Student: The target is a thermonuclease family protein from a Bacteroidales bacterium.

Target sequence: MLIIGIVLLLFQSPEYTGTIIHVTDGDTFVLQCEQGSIKIRMDGIDAPEKDQPFGSESTNFMKQYLYKKSTVKTNGVDRYGRTIGTLYVDGININLLSVQKGYSWHFKKYSSDPELSSAEVQAKKEKKGLWEDPDAIAPWEWRKLNSK

Starting nanobody: QVQLQESGGGLVQAGGSLRLSCAASGGTISTYDMGWFRQAPGKEREFVAASNVIGGNTYYADSVRGRFTISRDNAKNTVYLEMNSLKPEDTAVYYCAAKDPYRDTIDNERNVDFWGQGTQVTVSS

Computed backbone of the complex, before any changes:
Amino acid sequence: MLIIGIVLLLFQSPEYTGTIIHVTDGDTFVLQCEQGSIKIRMDGIDAPEKDQPFGSESTNFMKQYLYKKSTVKTNGVDRYGRTIGTLYVDGININLLSVQKGYSWHFKKYSSDPELSSAEVQAKKEKKGLWEDPDAIAPWEWRKLNSK
Amino acid sequence: QVQLQESGGGLVQAGGSLRLSCAASGGTISTYDMGWFRQAPGKEREFVAASNVIGGNTYYADSVRGRFTISRDNAKNTVYLEMNSLKPEDTAVYYCAAKDPYRDTIDNERNVDFWGQGTQVTVSS
């Protein structure tokens, strides 16, 4: 009882429940919740840019969740004011599913999540989605090549 | 189509303050992400400040954080940049910018839909 009480005094990350009302790209969307609209950046993943190869496909993967009741487990706010979080629809982790199906990379610069890493390795081995192109360029490299 | 017109630029001593204005017409600023960029002679245009519609937050380039403040007056359809503790390196042409709030972040100038014509700010030693 005392150990449980001490654990409950620790902070918990807020969750938002709402409806996805806009998909910006494969890792960014707008959630309509009771507190208003929130721009969400999906935690731990990096989707192809819209102008990058497979960018439209990654965006369209996320569009299947438009108007779906969703939960976002938050992990902070970035310097642009976007809420960083993990998207759940019907109890399914969509950040993970995106990597598993080859619609996003594991963003290793900002995440050491072993589930995302394993999902990326397996998707690449099975040539899922974006991995059908053996010369696929990560979005952080794409941004560097097309900076300015 | 939104049209943006900056004003309030001029010459100011180092350590001084200046307030820029950006008056919008042909659209309502309350529906756009708004921002400021600047371009010093011989340099590329750089992001300065942003005011987001979704979430209602502001953010700044590292070089100006704590010194500059972006704000809005929806009744006047005008965006402001309050510049304090000015330095000679703040000398530049300052541009107002607007974009669709549902697109990616405004600090990437490729995402900007509408630009103002610019106003000169000169900070002397």
């Amino acid at each position: 009882m005392l150990i449980i009480g001490i654990v409950l005094l620790l902070f918990q990350s807020p969750e938002y429940t709402g409806t996805i009302i806009h998909v910006t790209d494969g890792d960014t969307f707008v959630l309509q919740c009771e507190q208003g609209s929130i721009k969400i950046r999906m935690d731990g993943i990096d989707a192809p840019e819209k102008d990058q190869p497979f960018g439209s496909e990654s965006t369209n993967f996320m569009k299947q969740y438009l108007y779906k009741k969703s939960t976002v487990k938050t992990n902070g706010v970035d310097r642009y004011g976007r809420t960083i979080g993990t998207l759940y629809v019907d109890g399914i982790n969509i950040n993970l599913l995106s990597v598993q199906k080859g619609y996003s990379w594991h963003f290793k610069k900002y995440s050491s999540d072993p589930e995302l890493s394993s999902a990326e390795v397996q998707a690449k081995k099975e040539k899922k989605g974006l991995w059908e192109d053996p010369d696929a360029i990560a979005p952080w490299e794409w941004r560097k090549l097309n900076s300015k | 189509q939104v049209q943006l017109q900056e004003s309030g630029g001029g010459l100011v001593q180092a350590g001084g303050s200046l307030r820029l204005s950006c008056a919008a017409s042909g659209g309502t600023i309350s529906t756009y992400d708004m921002g400021w960029f600047r371009q010093a002679p011989g340099k590329e245009r750089e992001f300065v400040a942003a005011s987001n519609v979704i979430g209602g937050n502001t953010y700044y380039a590292d070089s100006v954080r704590g010194r500059f403040t972006i704000s809005r007056d929806n009744a006047k359809n005008t965006v402001y940049l309050e510049m304090n503790s000015l330095k000679p390196e703040d000398t530049a042409v300052y541009y107002c910018a607007a974009k669709d709030p549902y697109r990616d972040t405004i600090d990437n100038e490729r995402n900007v839909d509408f630009w103002g014509q610019g106003t000169q700010v000169t900070v002397s030693s």

Tutor: All structures and binding outcomes here are computational estimates, not measurements.

Student: Numbering each chain sequentially, what does the nanobody mutation Tyr59→Glu in CDR2 do?

Tutor: It scores far below the starting design. Tyr59 rests against the target's Arg79 and Tyr80, and with glutamate there is no reliable predicted pose. An acid near an arginine might look attractive, but it probably cannot replace the broad packing surface of a ring.

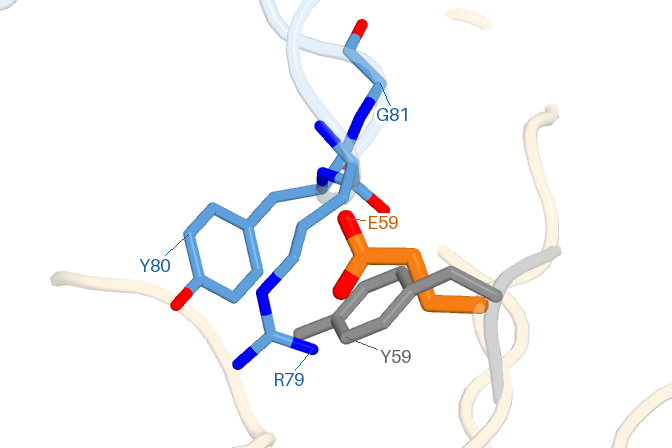
Tyr59→Glu is laid onto the earlier pose, with the old side chain gray, the new one orange, and target Arg79, Tyr80 and Gly81 blue. Here and below, any dashes link polar atoms that lie close in one sampled model; the text counts only contacts that most of the models share.

Student: What about Gly55→Ser in the same loop?

Tutor: Computed binding goes down sharply. Gly55 only grazes the target's Ser37, yet the mutant cannot be placed with confidence, so contacts alone don't explain the loss. The loop may need glycine's small size, or backbone angles that other residues adopt poorly.

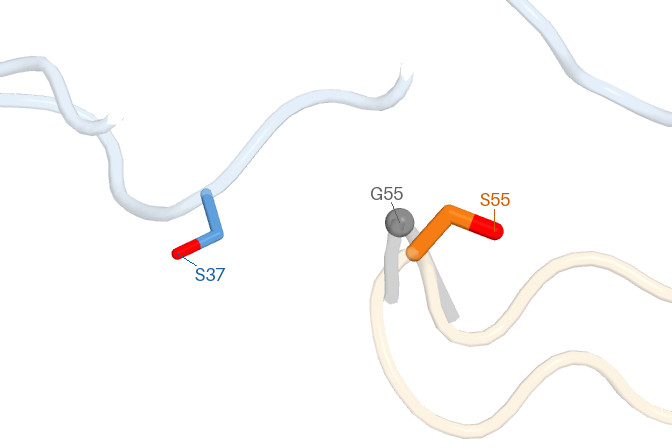
Gly55→Ser is overlaid on the earlier pose beside target Ser37.

Student: How does Ile54→Thr, next door, fare?

Tutor: It is expected to hurt badly. Ile54 nestles against Val30, Ser37, Ile38 and Lys39 on the target's strands. Threonine is also branched, but smaller and more polar, so it likely fills that patch poorly. Its own contacts are uncertain.

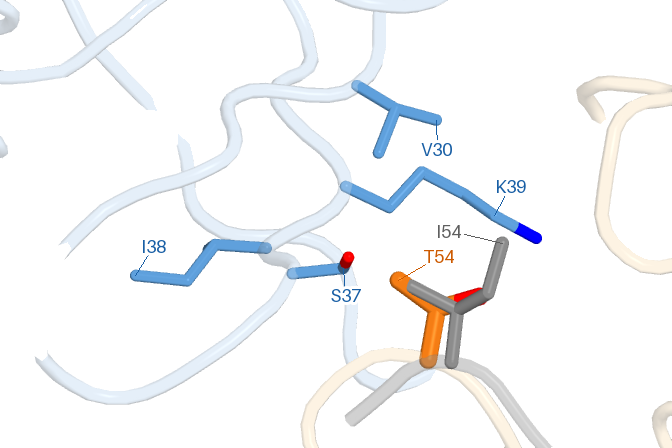
Ile54→Thr is shown with target Val30, Ser37, Ile38 and Lys39.

Student: And Gly55→Asn?

Tutor: This mutant scores far below the start. Glycine's light touch on target Ser37 gives way to a complex with no dependable arrangement. Asparagine often substitutes for glycine in tight turns, so the result hints that room for a side chain is also a problem.

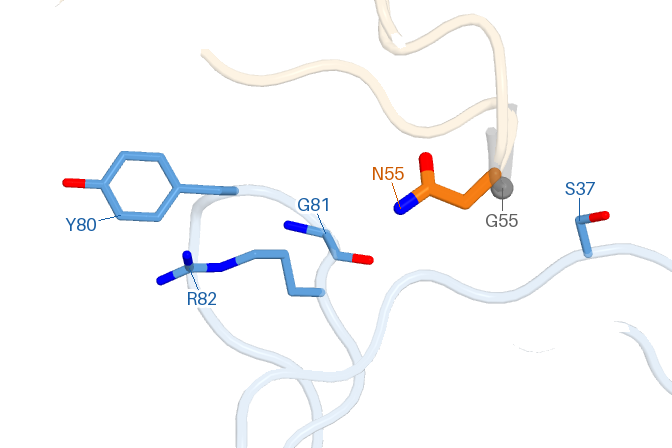
Gly55→Asn is superimposed on the earlier pose, with target Ser37, Tyr80, Gly81 and Arg82.

Student: In CDR3, what happens with Asp107→Tyr?

Tutor: Computed binding goes down. Asp107 forms a salt bridge with the target's Arg79, and both hydrogen-bonds to and lies against its Tyr80. Tyrosine keeps only the packing. A possible repulsion between binder Asp104 and target Glu49 also disappears, but apparently that doesn't make up for the lost polar contacts.

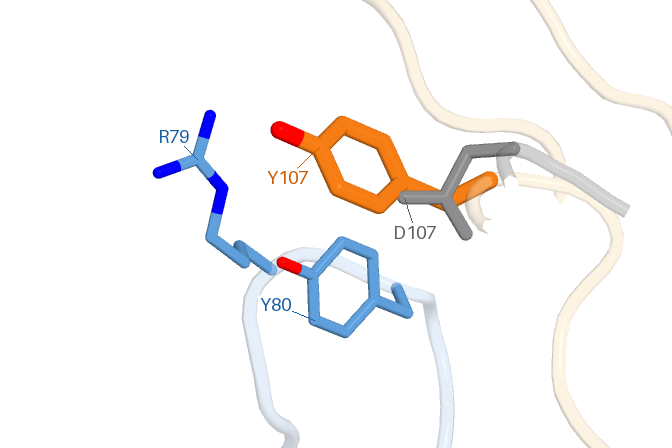
Asp107→Tyr appears beside target Arg79 and Tyr80.

Student: Back in CDR2, what does Tyr59→Asn give?

Tutor: A large drop in computed binding. Tyrosine's packing against target Arg79 and Tyr80 has no clear replacement, because the mutant's placement is unresolved. A neutral side chain suffers as the acidic one does, which points to the missing ring more than to charge.

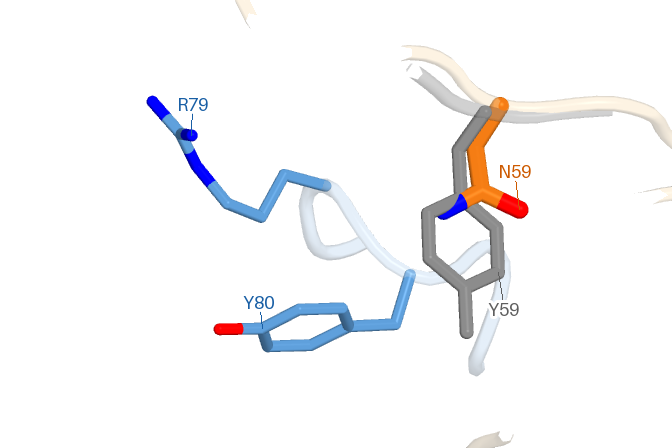
Tyr59→Asn is drawn with target Arg79 and Tyr80.

Student: How about Arg110→Gly in CDR3?

Tutor: It scores below the starting design. Arg110 hydrogen-bonds to the backbone of Asn146 and Lys148 at the target's C-terminal end and leans on Lys148. Glycine has no side chain to reach that far and may also loosen the loop. No convincing pose emerges.

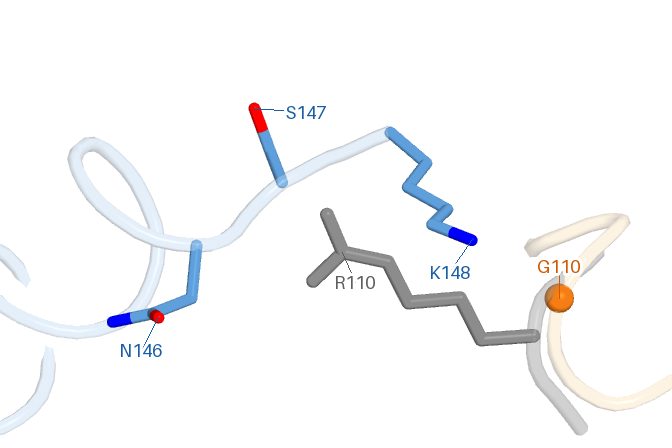
Arg110→Gly is shown near target Asn146, Ser147 and Lys148.

Student: What is the effect of Thr105→Asp, also in CDR3?

Tutor: It is expected to hurt. Thr105 sits against the target's Tyr80 and Arg82. Aspartate could in principle pair with that arginine, but the prediction is too uncertain to show any such bridge. Pulling a charge out of water into a packed spot may cost more than it returns.

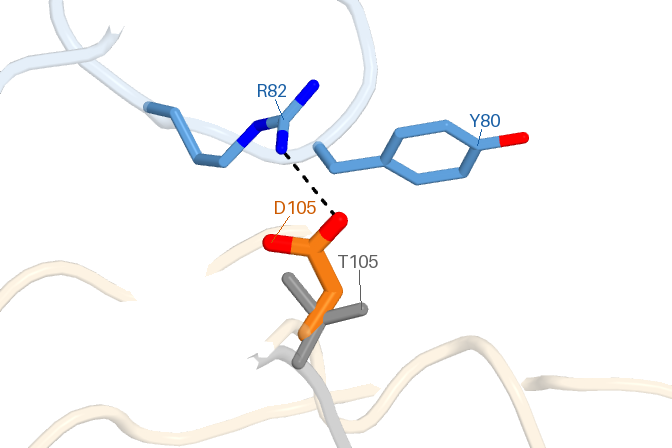
Thr105→Asp is pictured with target Tyr80 and Arg82.

Student: What comes of Ile54→Trp in CDR2?

Tutor: Computed binding falls, though less than with threonine. Isoleucine's fit against target Val30 and Ser37 through Lys39 gives way to an ill-defined pose. Tryptophan is hydrophobic too, but large and flat, so shape seems to matter along with greasiness.

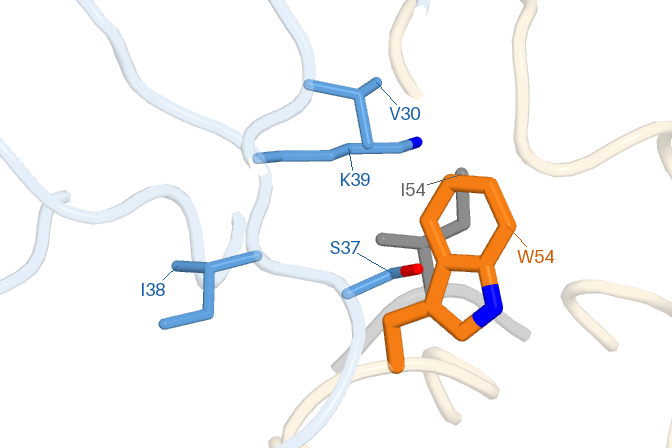
Ile54→Trp is seen against target Val30, Ser37, Ile38 and Lys39.

Student: And Asn52→His, in that same loop?

Tutor: That scores far below the start. Asn52 hydrogen-bonds to the backbone of target Tyr80, whereas the histidine mutant has no trustworthy placement. A bond to backbone demands a particular distance and angle, which the bulkier ring probably cannot match.

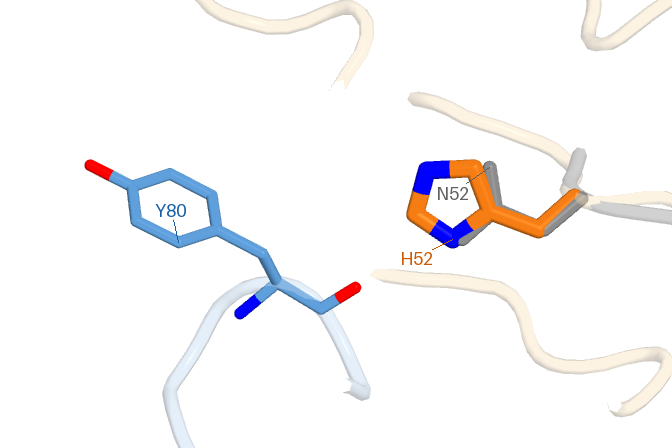
Asn52→His is shown next to target Tyr80.

Student: What does Asp107→Arg do in CDR3?

Tutor: It is expected to hurt greatly. The acid that pairs with target Arg79 and bonds to Tyr80 becomes a positive group, and the modelled complex turns unreliable. Tyrosine removes the charge while arginine reverses it, so repulsion from Arg79 could explain the heavier loss.

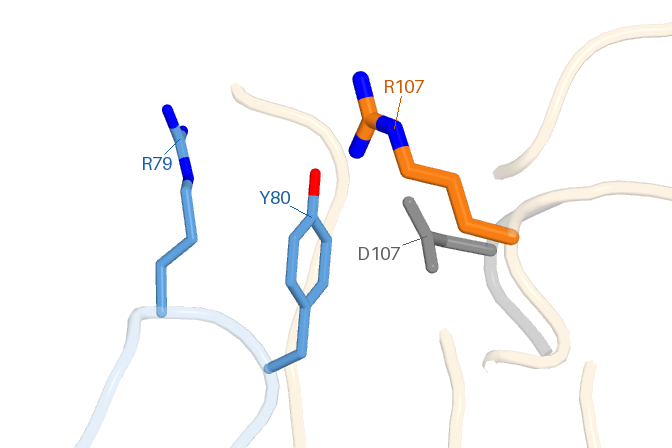
Asp107→Arg appears with target Arg79 and Tyr80.

Student: How does Pro101→Gln in CDR3 compare?

Tutor: It scores above the start and becomes the best design so far. Both residues hydrogen-bond through their backbone to target Lys39, so the contacts don't account for the gain. Releasing proline's constraint on the backbone may let the loop settle more comfortably.

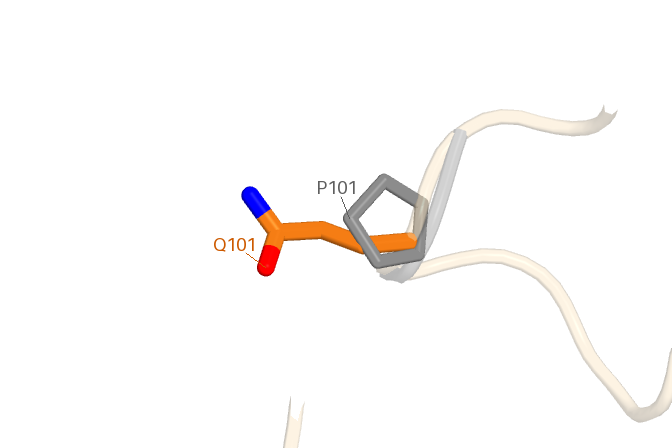
Pro101→Gln is shown with no target residue close enough to draw.

Student: With Gln101 carried forward, what about Gly55→Leu in CDR2?

Tutor: Computed binding drops far below that of the best design so far. Where glycine just brushes target Ser37, leucine leaves the binding arrangement in doubt. Small, polar and hydrophobic replacements all fare badly, which suggests a need for glycine itself.

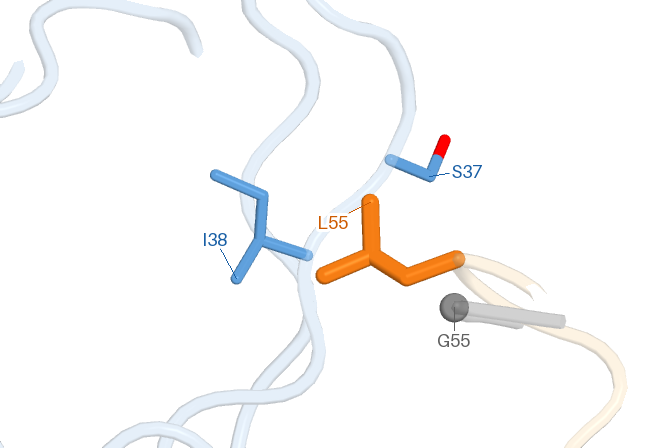
Gly55→Leu is drawn beside target Ser37 and Ile38.

Student: What if Arg103→Ser in CDR3 is added to the Gln101 design?

Tutor: Computed binding goes up, making this the best design so far. Serine keeps the backbone hydrogen bond to target Lys39. Elsewhere, binder Lys99 is no longer close to target Lys39, nor binder Asp104 to target Asp25, although Asp104 also loses its salt bridge with target Arg82. Relief of those like-charge pairings may outweigh the lost bridge.

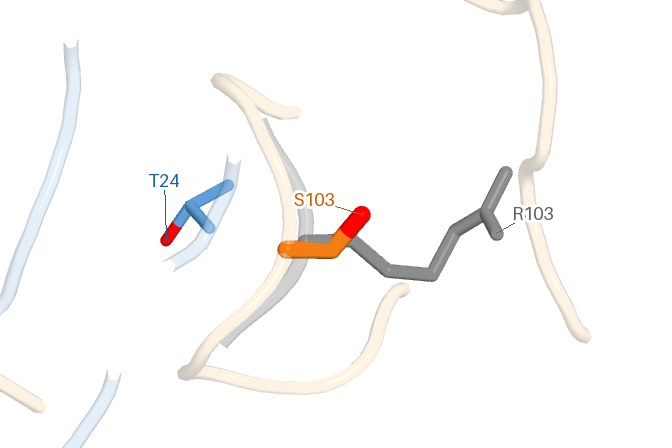
Arg103→Ser is pictured near target Thr24.

Student: Keeping Gln101 and Ser103, what does Ile54→Val do in CDR2?

Tutor: It scores far below the best design so far. Valine still touches the target's Ser37, Ile38 and Lys39 but no longer reaches Val30. It is only one carbon smaller than isoleucine, so that extra reach appears to matter a great deal.

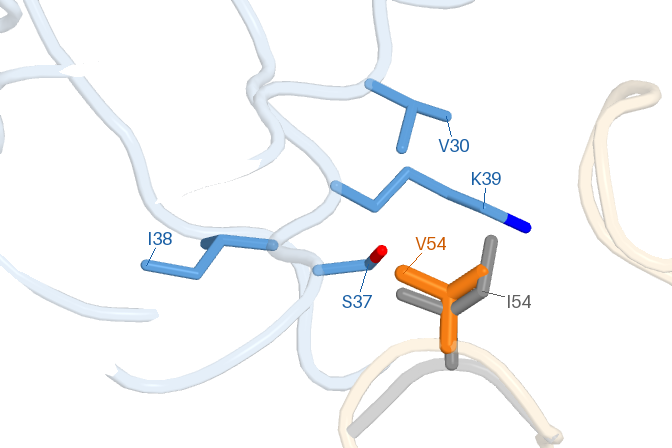
Ile54→Val is displayed with target Val30, Ser37, Ile38 and Lys39.

Student: Which design is best overall?

Tutor: The one carrying Pro101→Gln and Arg103→Ser. It scores far above the start, with moderate confidence in its predicted interface.

Final sequence: QVQLQESGGGLVQAGGSLRLSCAASGGTISTYDMGWFRQAPGKEREFVAASNVIGGNTYYADSVRGRFTISRDNAKNTVYLEMNSLKPEDTAVYYCAAKDQYSDTIDNERNVDFWGQGTQVTVSS

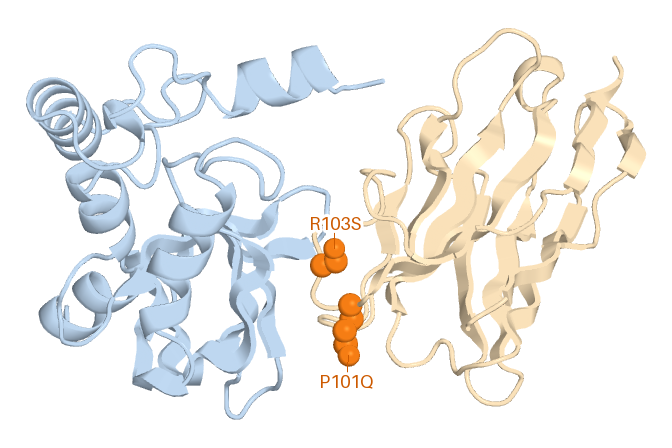
The whole final complex has the target in pale blue and the binder in pale orange, with the side chains from Pro101→Gln and Arg103→Ser as orange spheres.

Student: So what does this target want from a binder?

Tutor: The predictions favor a grip on two areas, the first being the target's strands. There, binder Ile54 covers Val30 and Ser37 through Lys39, and it seems to need isoleucine's particular hydrophobic shape, with glycine beside it at 55. Binder Tyr102 lies against target His22 and Val30 and makes backbone hydrogen bonds to His22 and Thr24, while Asp33 in CDR1 pairs with target Lys39, though no mutant tests either. The binder's positions 101 and 103 hold that lysine through their backbone, and neutral, polar glutamine and serine are preferred there over proline and arginine.

The second area surrounds the target's Tyr80. Binder Asn52 and the untested Asn57 hydrogen-bond to its backbone, while Tyr59, Thr105 and Asp107 gather against it. The predictions favor a compact amide at 52, an aromatic ring at 59, a small uncharged residue at 105 and an acid at 107, along with arginine at 110. Some partners shift, however: in the final model Asp107 keeps only its Tyr80 packing, and Arg110 forms a salt bridge with target Asp51, so the exact charge pairings deserve caution.

The changes to avoid, because they are expected to hurt, are shrinking or enlarging the binder's Ile54, giving Gly55 a side chain, replacing Asn52 with a ring, trading Tyr59 for a smaller polar residue, putting an acid at 105, removing or reversing the charge at 107, and stripping the side chain from 110.